The target is a sulfurtransferase TusA family protein.

Target sequence: MSNQNGSNQKGADQAGSFQPDTVLDASGLHCPLPLLKTKQALAVLAAGELLEVRSTDAGSWRDMASFTDQSTHTLEGREQRGDVYIYWIRKAQDARL

Starting nanobody, numbered sequentially along the chain: QVQLQESGGGLVQAGGSLRLSCTTSGFTGSLDTLSWFRQAPGEEREFVGAIWRSNGRTDYADSVKGRFTISRDNAKNTFYLQMNSLKTEDTAVYYCAKDLRGIIPRKARGYLYWGQGTQVTVSS

A model of the two together, with the target as the first chain:
């Protein structure tokens, strides 16, 4: 059916449920620590694995997007749940050089 | 030296409860995590749940959410897995594992520090 090209109703149906391989809780940490911890966590993931990052620092909203945009990793989604910001970042096949 | 030892396993009837303990030594720092895994015969170790020691936040596998609770007693360097409403499918050797980087890998390969395991058998 043609609605399936929105099959990517991506945020809504299949992609709205992320299954992380590793979870990092950076709550209570302030810039630059959430990003530093995210980089460290990504370094130990295997290619294609999904990292969930939890942060309470509002600055992480822009910082995670900027970081992943400048890297080979993919920000597959992000979400704000109250004071908590959640990011799903997929480890690239090759780390950025 | 970093060491972990599980205890509290045993035989329990379905619907029952059991509390496991993981006693730790040789660890310092505020960012460490403690995870529980389980392994049935012939299967890989399966993530059960974990706790960040610094703030007490937890993360659980879907199969145990609402039935299992992880807690800590920092004075005794001990972590607990409270298992309620046990099912025969929960029968396994239960292991604790520790991470010092502040992350919770949901796969066993992500951990360097393991206990030796404790058997839990749930009979019908």

Every structure and binding outcome here is a computed prediction, not a measurement.

Round 1 makes Arg106Asn + Arg109Tyr in the binder's CDR3. Arg106 lies against target Asp21, their backbones hydrogen-bonded, and Arg109 forms a salt bridge with target Glu49. If these substitutions are applied, predicted binding goes down sharply. No reliable pose emerges, perhaps because two positive charges are removed beside acidic target residues.

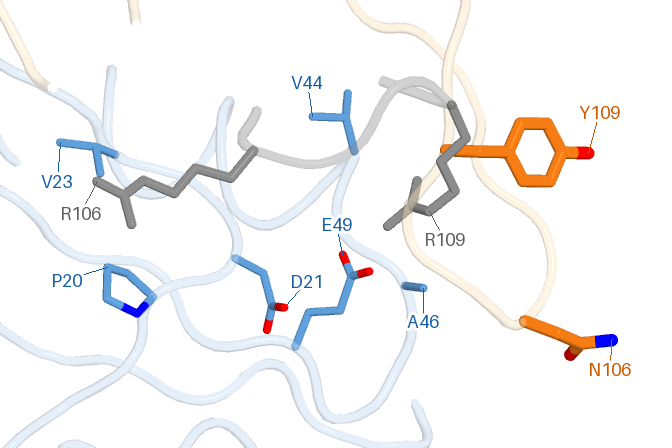
Arg106Asn + Arg109Tyr laid onto the earlier pose, with old side chains gray, new ones orange and target residues, including Asp21 and Glu49, blue. Only one of the repeated predictions is pictured each time, with dashes for its possible hydrogen bonds; only those that persist from model to model count as bonds in the text.

Round 2 tries Thr58Trp + Pro105Arg. Thr58 grazes target Arg54, and Pro105 grazes target Asp21 and Thr22. If the binder takes on both, its engagement is expected to be impaired. Its placement becomes uncertain, and neither substitution can be singled out.

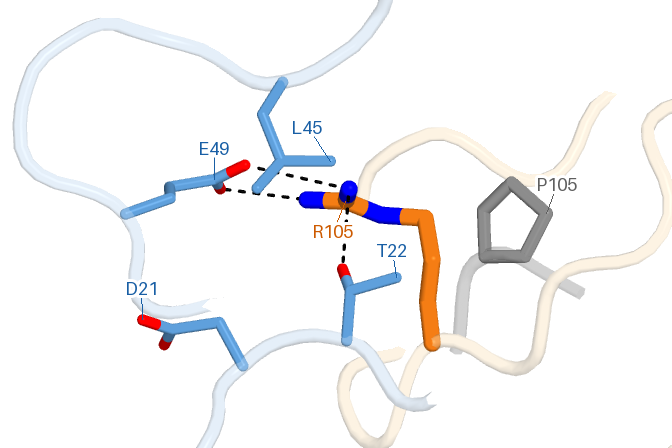
Pro105Arg with target Asp21, Thr22, Leu45 and Glu49.

Round 3 makes Asn55Lys in CDR2, where Asn55 hydrogen-bonds to target Asp25. Modelled binding deteriorates. There is no dependable structure, but lysine may be too long to replace that bond, despite its complementary charge.

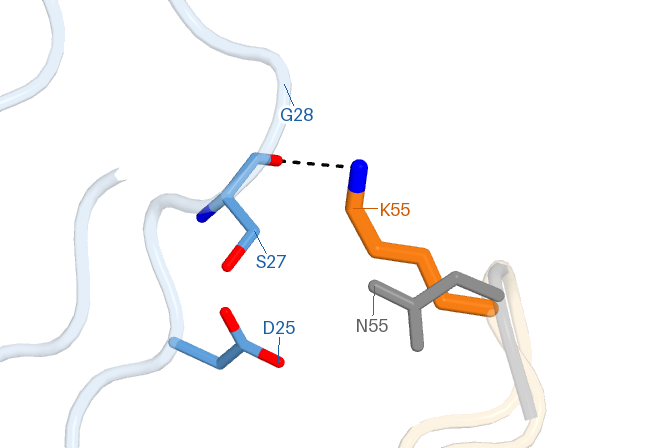
Asn55Lys with target Asp25, Ser27 and Gly28.

Round 4 tests Arg101Tyr + Pro105Tyr. Arg101 brushes target Val44, while Pro105 sits at the edge of target Asp21 and Thr22. The predicted consequence is weakened binding. The complex is too uncertain for contacts to explain why.

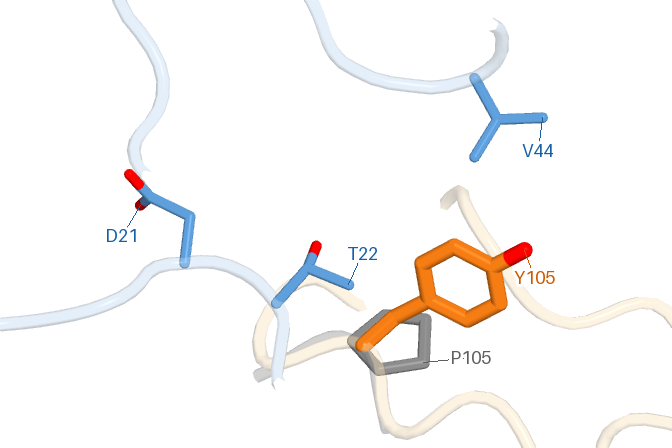
Pro105Tyr with target Asp21, Thr22 and Val44.

Round 5 makes Arg57Pro + Ile104Thr. Arg57 forms a salt bridge with target Asp25, and Ile104 shares a backbone hydrogen bond with target Val23. If the pair is applied, computed binding goes down. No clear pose results; proline may distort CDR2, or threonine may support CDR3 less well.

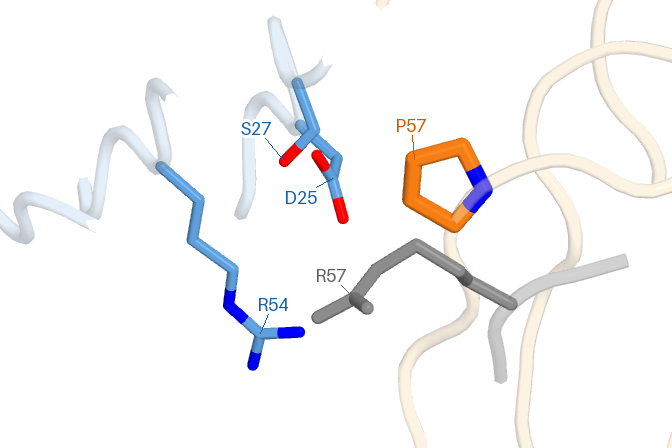
Arg57Pro with target Asp25, Ser27 and Arg54.

Round 6 tries Gly102Asn, at a glycine in faint contact with target Leu24 and Asp25. If the binder takes this on, its engagement is predicted to suffer. The pose is unresolved, though the loop may need a backbone shape that glycine adopts most easily.

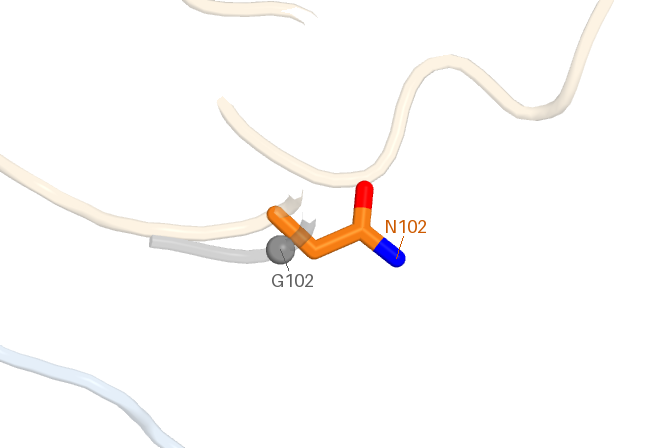
Gly102Asn, with no target residue near enough to draw.

Round 7 combines Asn55Tyr + Gly102Ala, changing the same glycine and the asparagine that bonds to target Asp25. Modelled binding deteriorates greatly. The binder cannot be placed reliably, and a lost hydrogen bond and a constrained loop could both contribute.

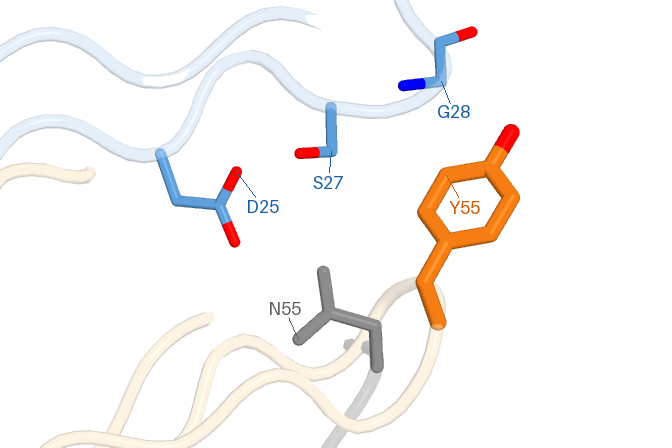
Asn55Tyr with target Asp25, Ser27 and Gly28.

Round 8 makes Trp52Phe + Arg109Glu. Trp52 rests on target Val23, Leu24 and Asp25, and Arg109 pairs with target Glu49. The expected consequence is weaker binding. With no trustworthy pose, the smaller ring and repulsion from target Glu49 both remain possible causes.

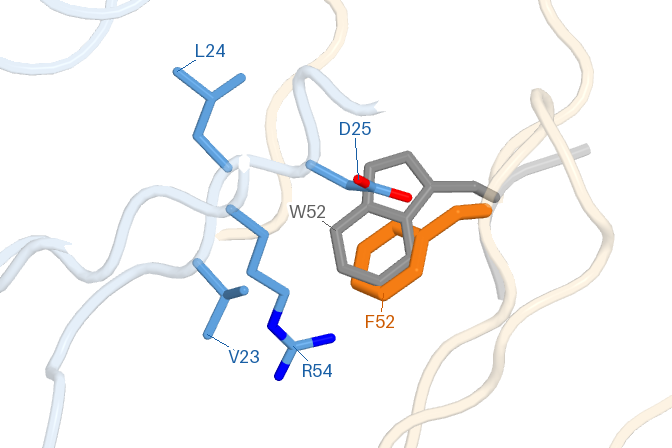
Trp52Phe laid onto the earlier pose, with target Val23, Leu24, Asp25 and Arg54.

Round 9 tests Pro105Tyr + Arg106Met. Pro105 only skims target Asp21 and Thr22, whereas Arg106 presses against that aspartate and bonds to its backbone. If both are applied, predicted binding drops. No settled pose appears; losing either proline's rigidity or arginine's charge might be responsible.

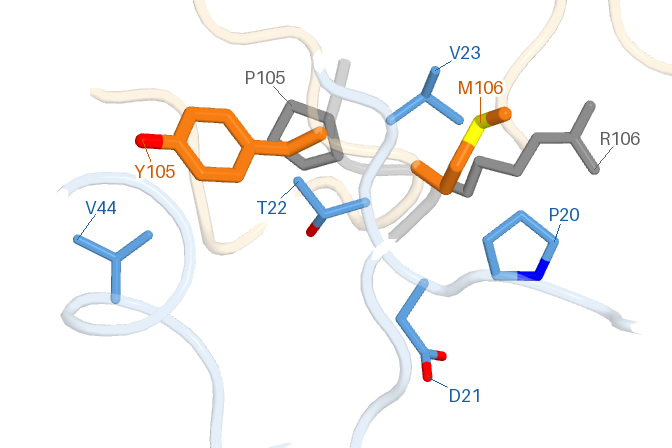
Pro105Tyr + Arg106Met with target Pro20, Asp21, Thr22 and Val23.

Round 10, still on the starting sequence, makes Arg57Asn. Arg57 pairs with target Asp25 but also lies near the positive target Arg54. If the binder takes on this substitution, its engagement is predicted to be greatly enhanced. Asn57 hydrogen-bonds to target Asp25 and nestles against it, so it probably keeps a useful contact while relieving charge repulsion. This variant becomes the parent sequence.

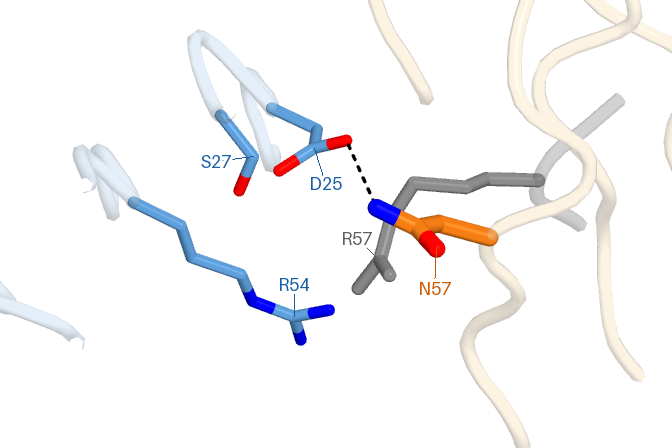
Arg57Asn with target Asp25, Ser27 and Arg54.

Round 11 makes Thr28Ile + Gly110Ala, in CDR1 and CDR3, where neither residue steadily touches the target. Modelled binding improves. The new residues make no steady contact either. Elsewhere, binder Lys107 now rests against its salt-bridge partner, target Asp21, while binder Arg109 loses its bridge to target Glu49 and binder Arg106 nears target Arg54. These mixed shifts do not clearly explain the gain. Both substitutions enter the parent sequence.

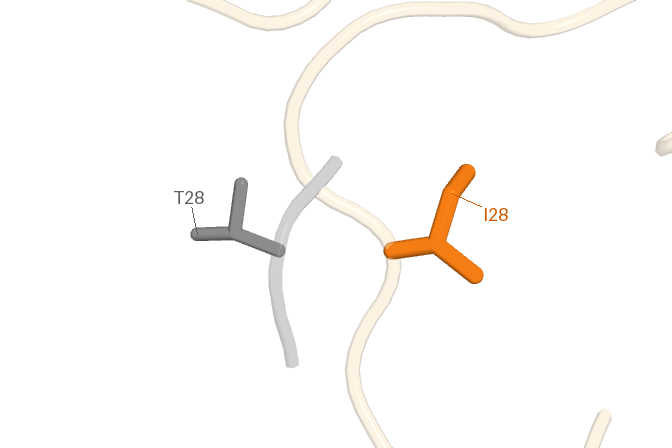
Thr28Ile, with the old binder laid onto the new pose and no target residue near enough to draw.

Round 12 tries Asn57Arg + Lys107Arg. Asn57 hydrogen-bonds to target Asp25, and Lys107 bridges to both target Asp21 and Glu49. The computed consequence is weakened binding. Arg57 regains its salt bridge with target Asp25, while Arg107 pairs only with target Asp21. Undoing round 10 probably costs something, as may the lost bridge.

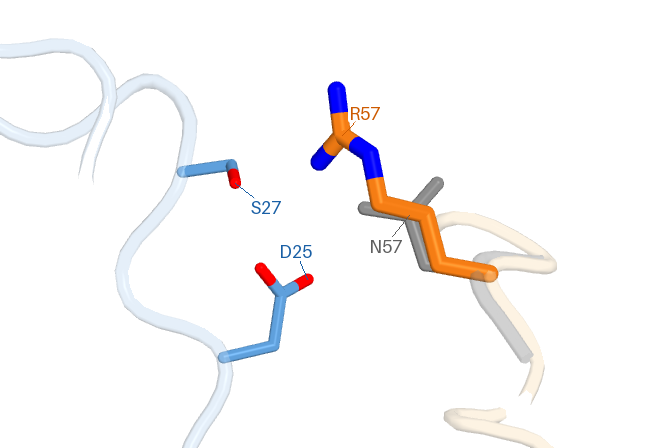
Asn57Arg with target Asp25 and Ser27.

Round 13 makes Ile103Arg, where Ile103 sits against target Thr22. If it is applied, predicted binding falls steeply. No convincing pose remains, plausibly because a long, charged side chain suits the nearby nonpolar target residues Leu24, Ala41 and Val44 poorly.

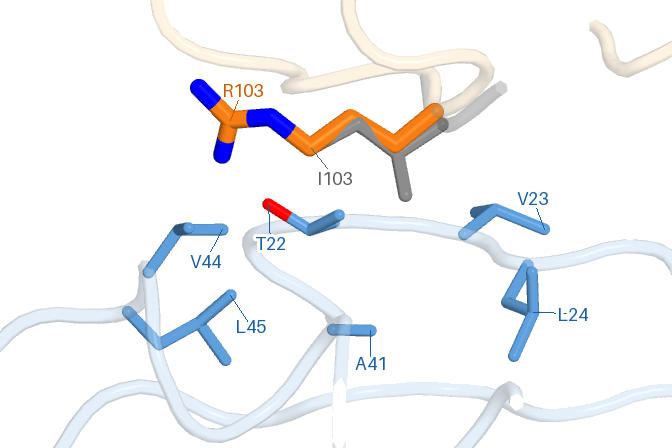
Ile103Arg laid onto the earlier pose, with target Thr22, Leu24, Ala41 and Val44.

Round 14 tests Leu31Val + Ile104Tyr. Leu31 just reaches target Lys37, and Ile104 bonds backbone to backbone with target Val23. If the binder takes on both, its engagement is expected to be severely impaired. The pose is uncertain. A bulky ring might disturb the backbone pairing, although its effect is not isolated.

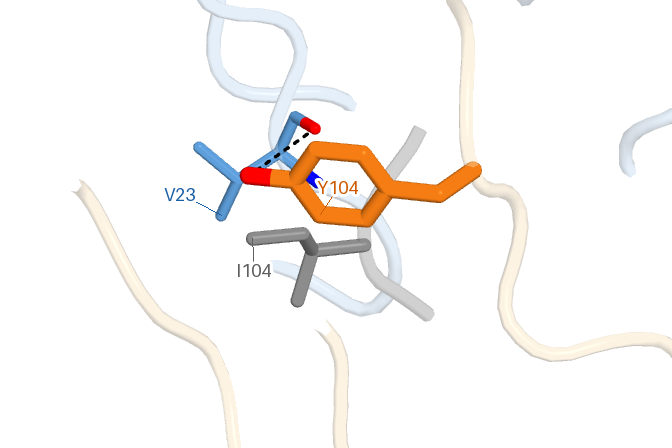
Ile104Tyr with target Val23.

Round 15 makes Trp52Tyr + Asn57Phe. Trp52 covers the target strand from Val23 to Asp25, and Asn57 hydrogen-bonds to that aspartate. Modelled binding improves. Tyr52 lies against target Asp25 and hydrogen-bonds to its backbone, while Phe57 spreads over target Val23, Asp25 and Arg54. Target Arg54 loses a hydrogen bond with binder Thr58 and a salt bridge with binder Asp59, but is also no longer close to the like charge of binder Arg106. The new bond and broader packing plausibly outweigh the losses, though neither substitution can take the credit alone. Both join the parent sequence.

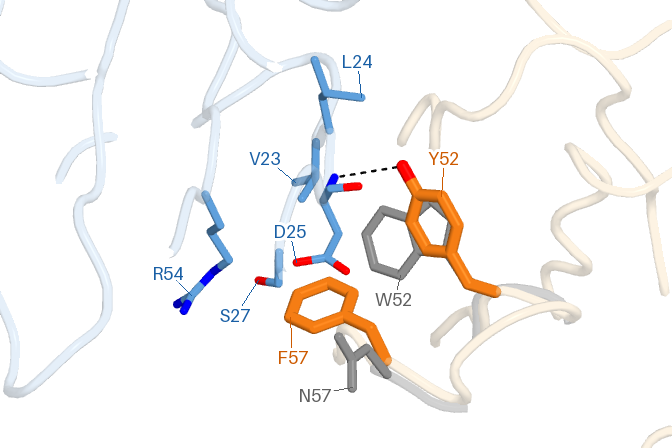
Trp52Tyr + Asn57Phe with target Val23, Leu24, Asp25 and Arg54.

Round 16 tries Pro105Thr, at the proline lightly touching target Asp21 and Thr22. The predicted consequence is much weaker binding. The model finds no firm placement, which suggests that proline matters by holding CDR3 in shape.

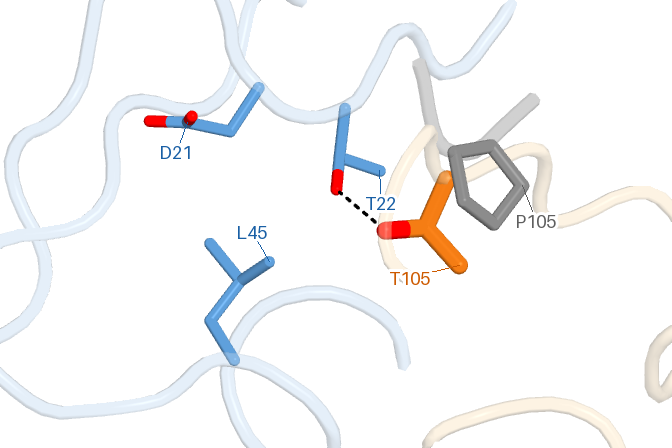
Pro105Thr with target Asp21, Thr22 and Leu45.

Round 17 makes Leu31Asp, where Leu31 has only glancing contact with target Lys37. If it is applied, computed binding stays about flat. Asp31 forms a salt bridge with that lysine, but the cost of taking water away from both charges may cancel the benefit. The parent sequence keeps Leu31.

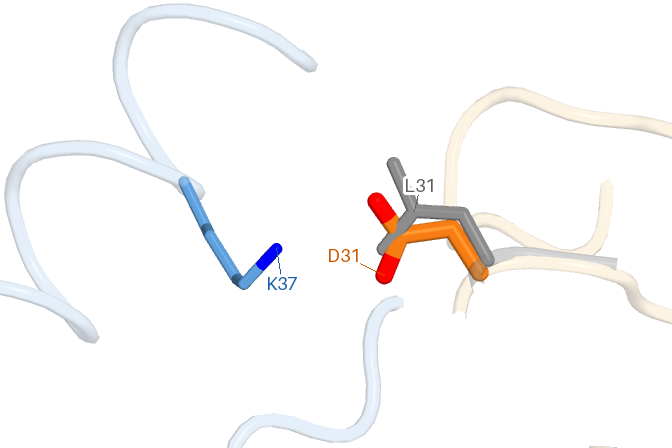
Leu31Asp with target Lys37.

Round 18 combines Ile104Phe + Lys107Asn. Ile104 pairs with the backbone of target Val23, and Lys107 with the charges of target Asp21 and Glu49. If the binder takes on both, its engagement is predicted to be heavily impaired. No reliable complex is obtained. Asparagine cannot make salt bridges, and the ring may crowd the loop, so either could contribute.

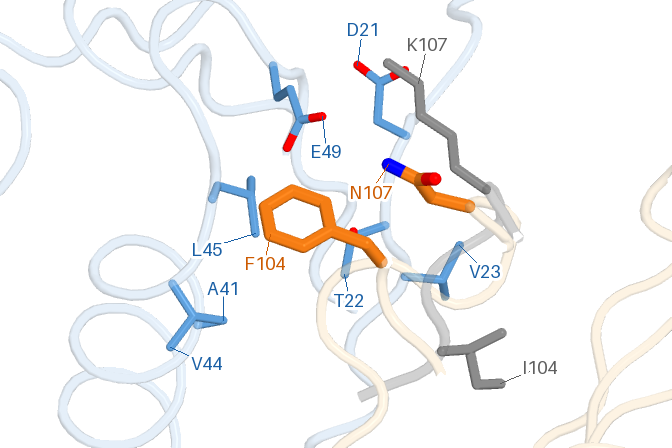
Ile104Phe + Lys107Asn laid onto the earlier pose, with target Asp21, Val23 and Glu49.

Round 19 makes Tyr52Gly + Ile104Leu. Tyr52 rests on target Asp25 and bonds to its backbone, and Ile104 bonds to that of target Val23. Modelled binding deteriorates sharply. Leu104 keeps the backbone bond and leans on target Val23, but Gly52 scarcely reaches target Asp25. Binder Asn55 loses its bond to that aspartate, and binder Lys107 its packing against target Asp21. New contacts from binder Arg53 to target Asp25 and Ser27, and from binder Arg101 to target Val44, do not compensate. The missing ring is the likelier cause, though it is not tested alone.

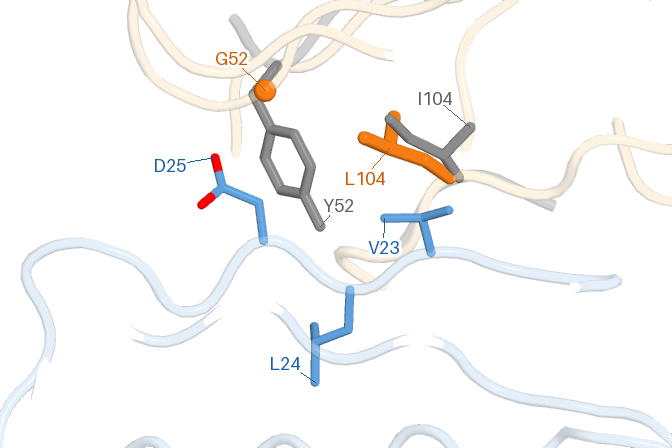
Tyr52Gly + Ile104Leu with target Val23, Leu24 and Asp25.

The best design overall comes from round 15. It carries Thr28Ile + Trp52Tyr + Arg57Phe + Gly110Ala, has a confidently modelled interface and is predicted to bind far better than the start.

Final sequence: QVQLQESGGGLVQAGGSLRLSCTTSGFIGSLDTLSWFRQAPGEEREFVGAIYRSNGFTDYADSVKGRFTISRDNAKNTFYLQMNSLKTEDTAVYYCAKDLRGIIPRKARAYLYWGQGTQVTVSS

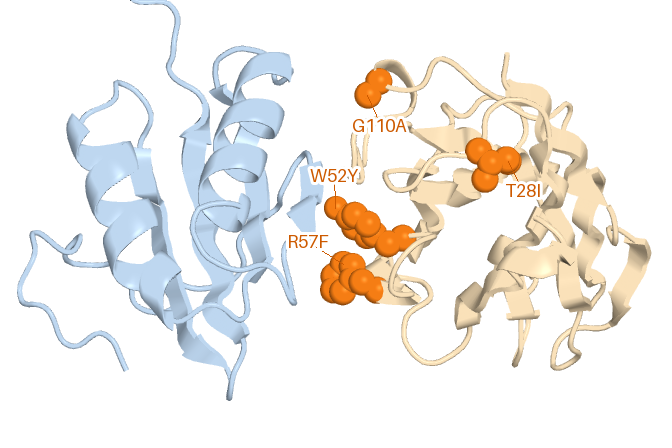
The whole final complex, with the target pale blue, the binder pale orange and side chains that differ from the start as orange spheres.

The predictions favor a binder that grips the target from Asp21 to Asp25 with two loops. In CDR2, they favor neutral side chains around target Asp25: tyrosine at 52 for packing and a hydrogen bond, asparagine at 55 for another bond, and phenylalanine at 57 to cover target Val23 and Arg54. Positive charge at binder positions 55 or 57 fares worse, despite the nearby aspartate.

In CDR3, they favor nonpolar Ile103 against target Thr22, Leu24 and Ala41, backbone bonds from Ile104 and Arg106 to target Val23 and Asp21 respectively, and Lys107 pairing with target Asp21 and Glu49. Binder Gly102 and Pro105 are best kept, probably for loop shape, and Ile28 and Ala110 help as a pair without steady contact. The predictions argue against arginine at binder position 103 and, on the less direct evidence of paired substitutions, against aromatic rings at 104, losing the ring at 52, or removing the positive charge at 106 or 107.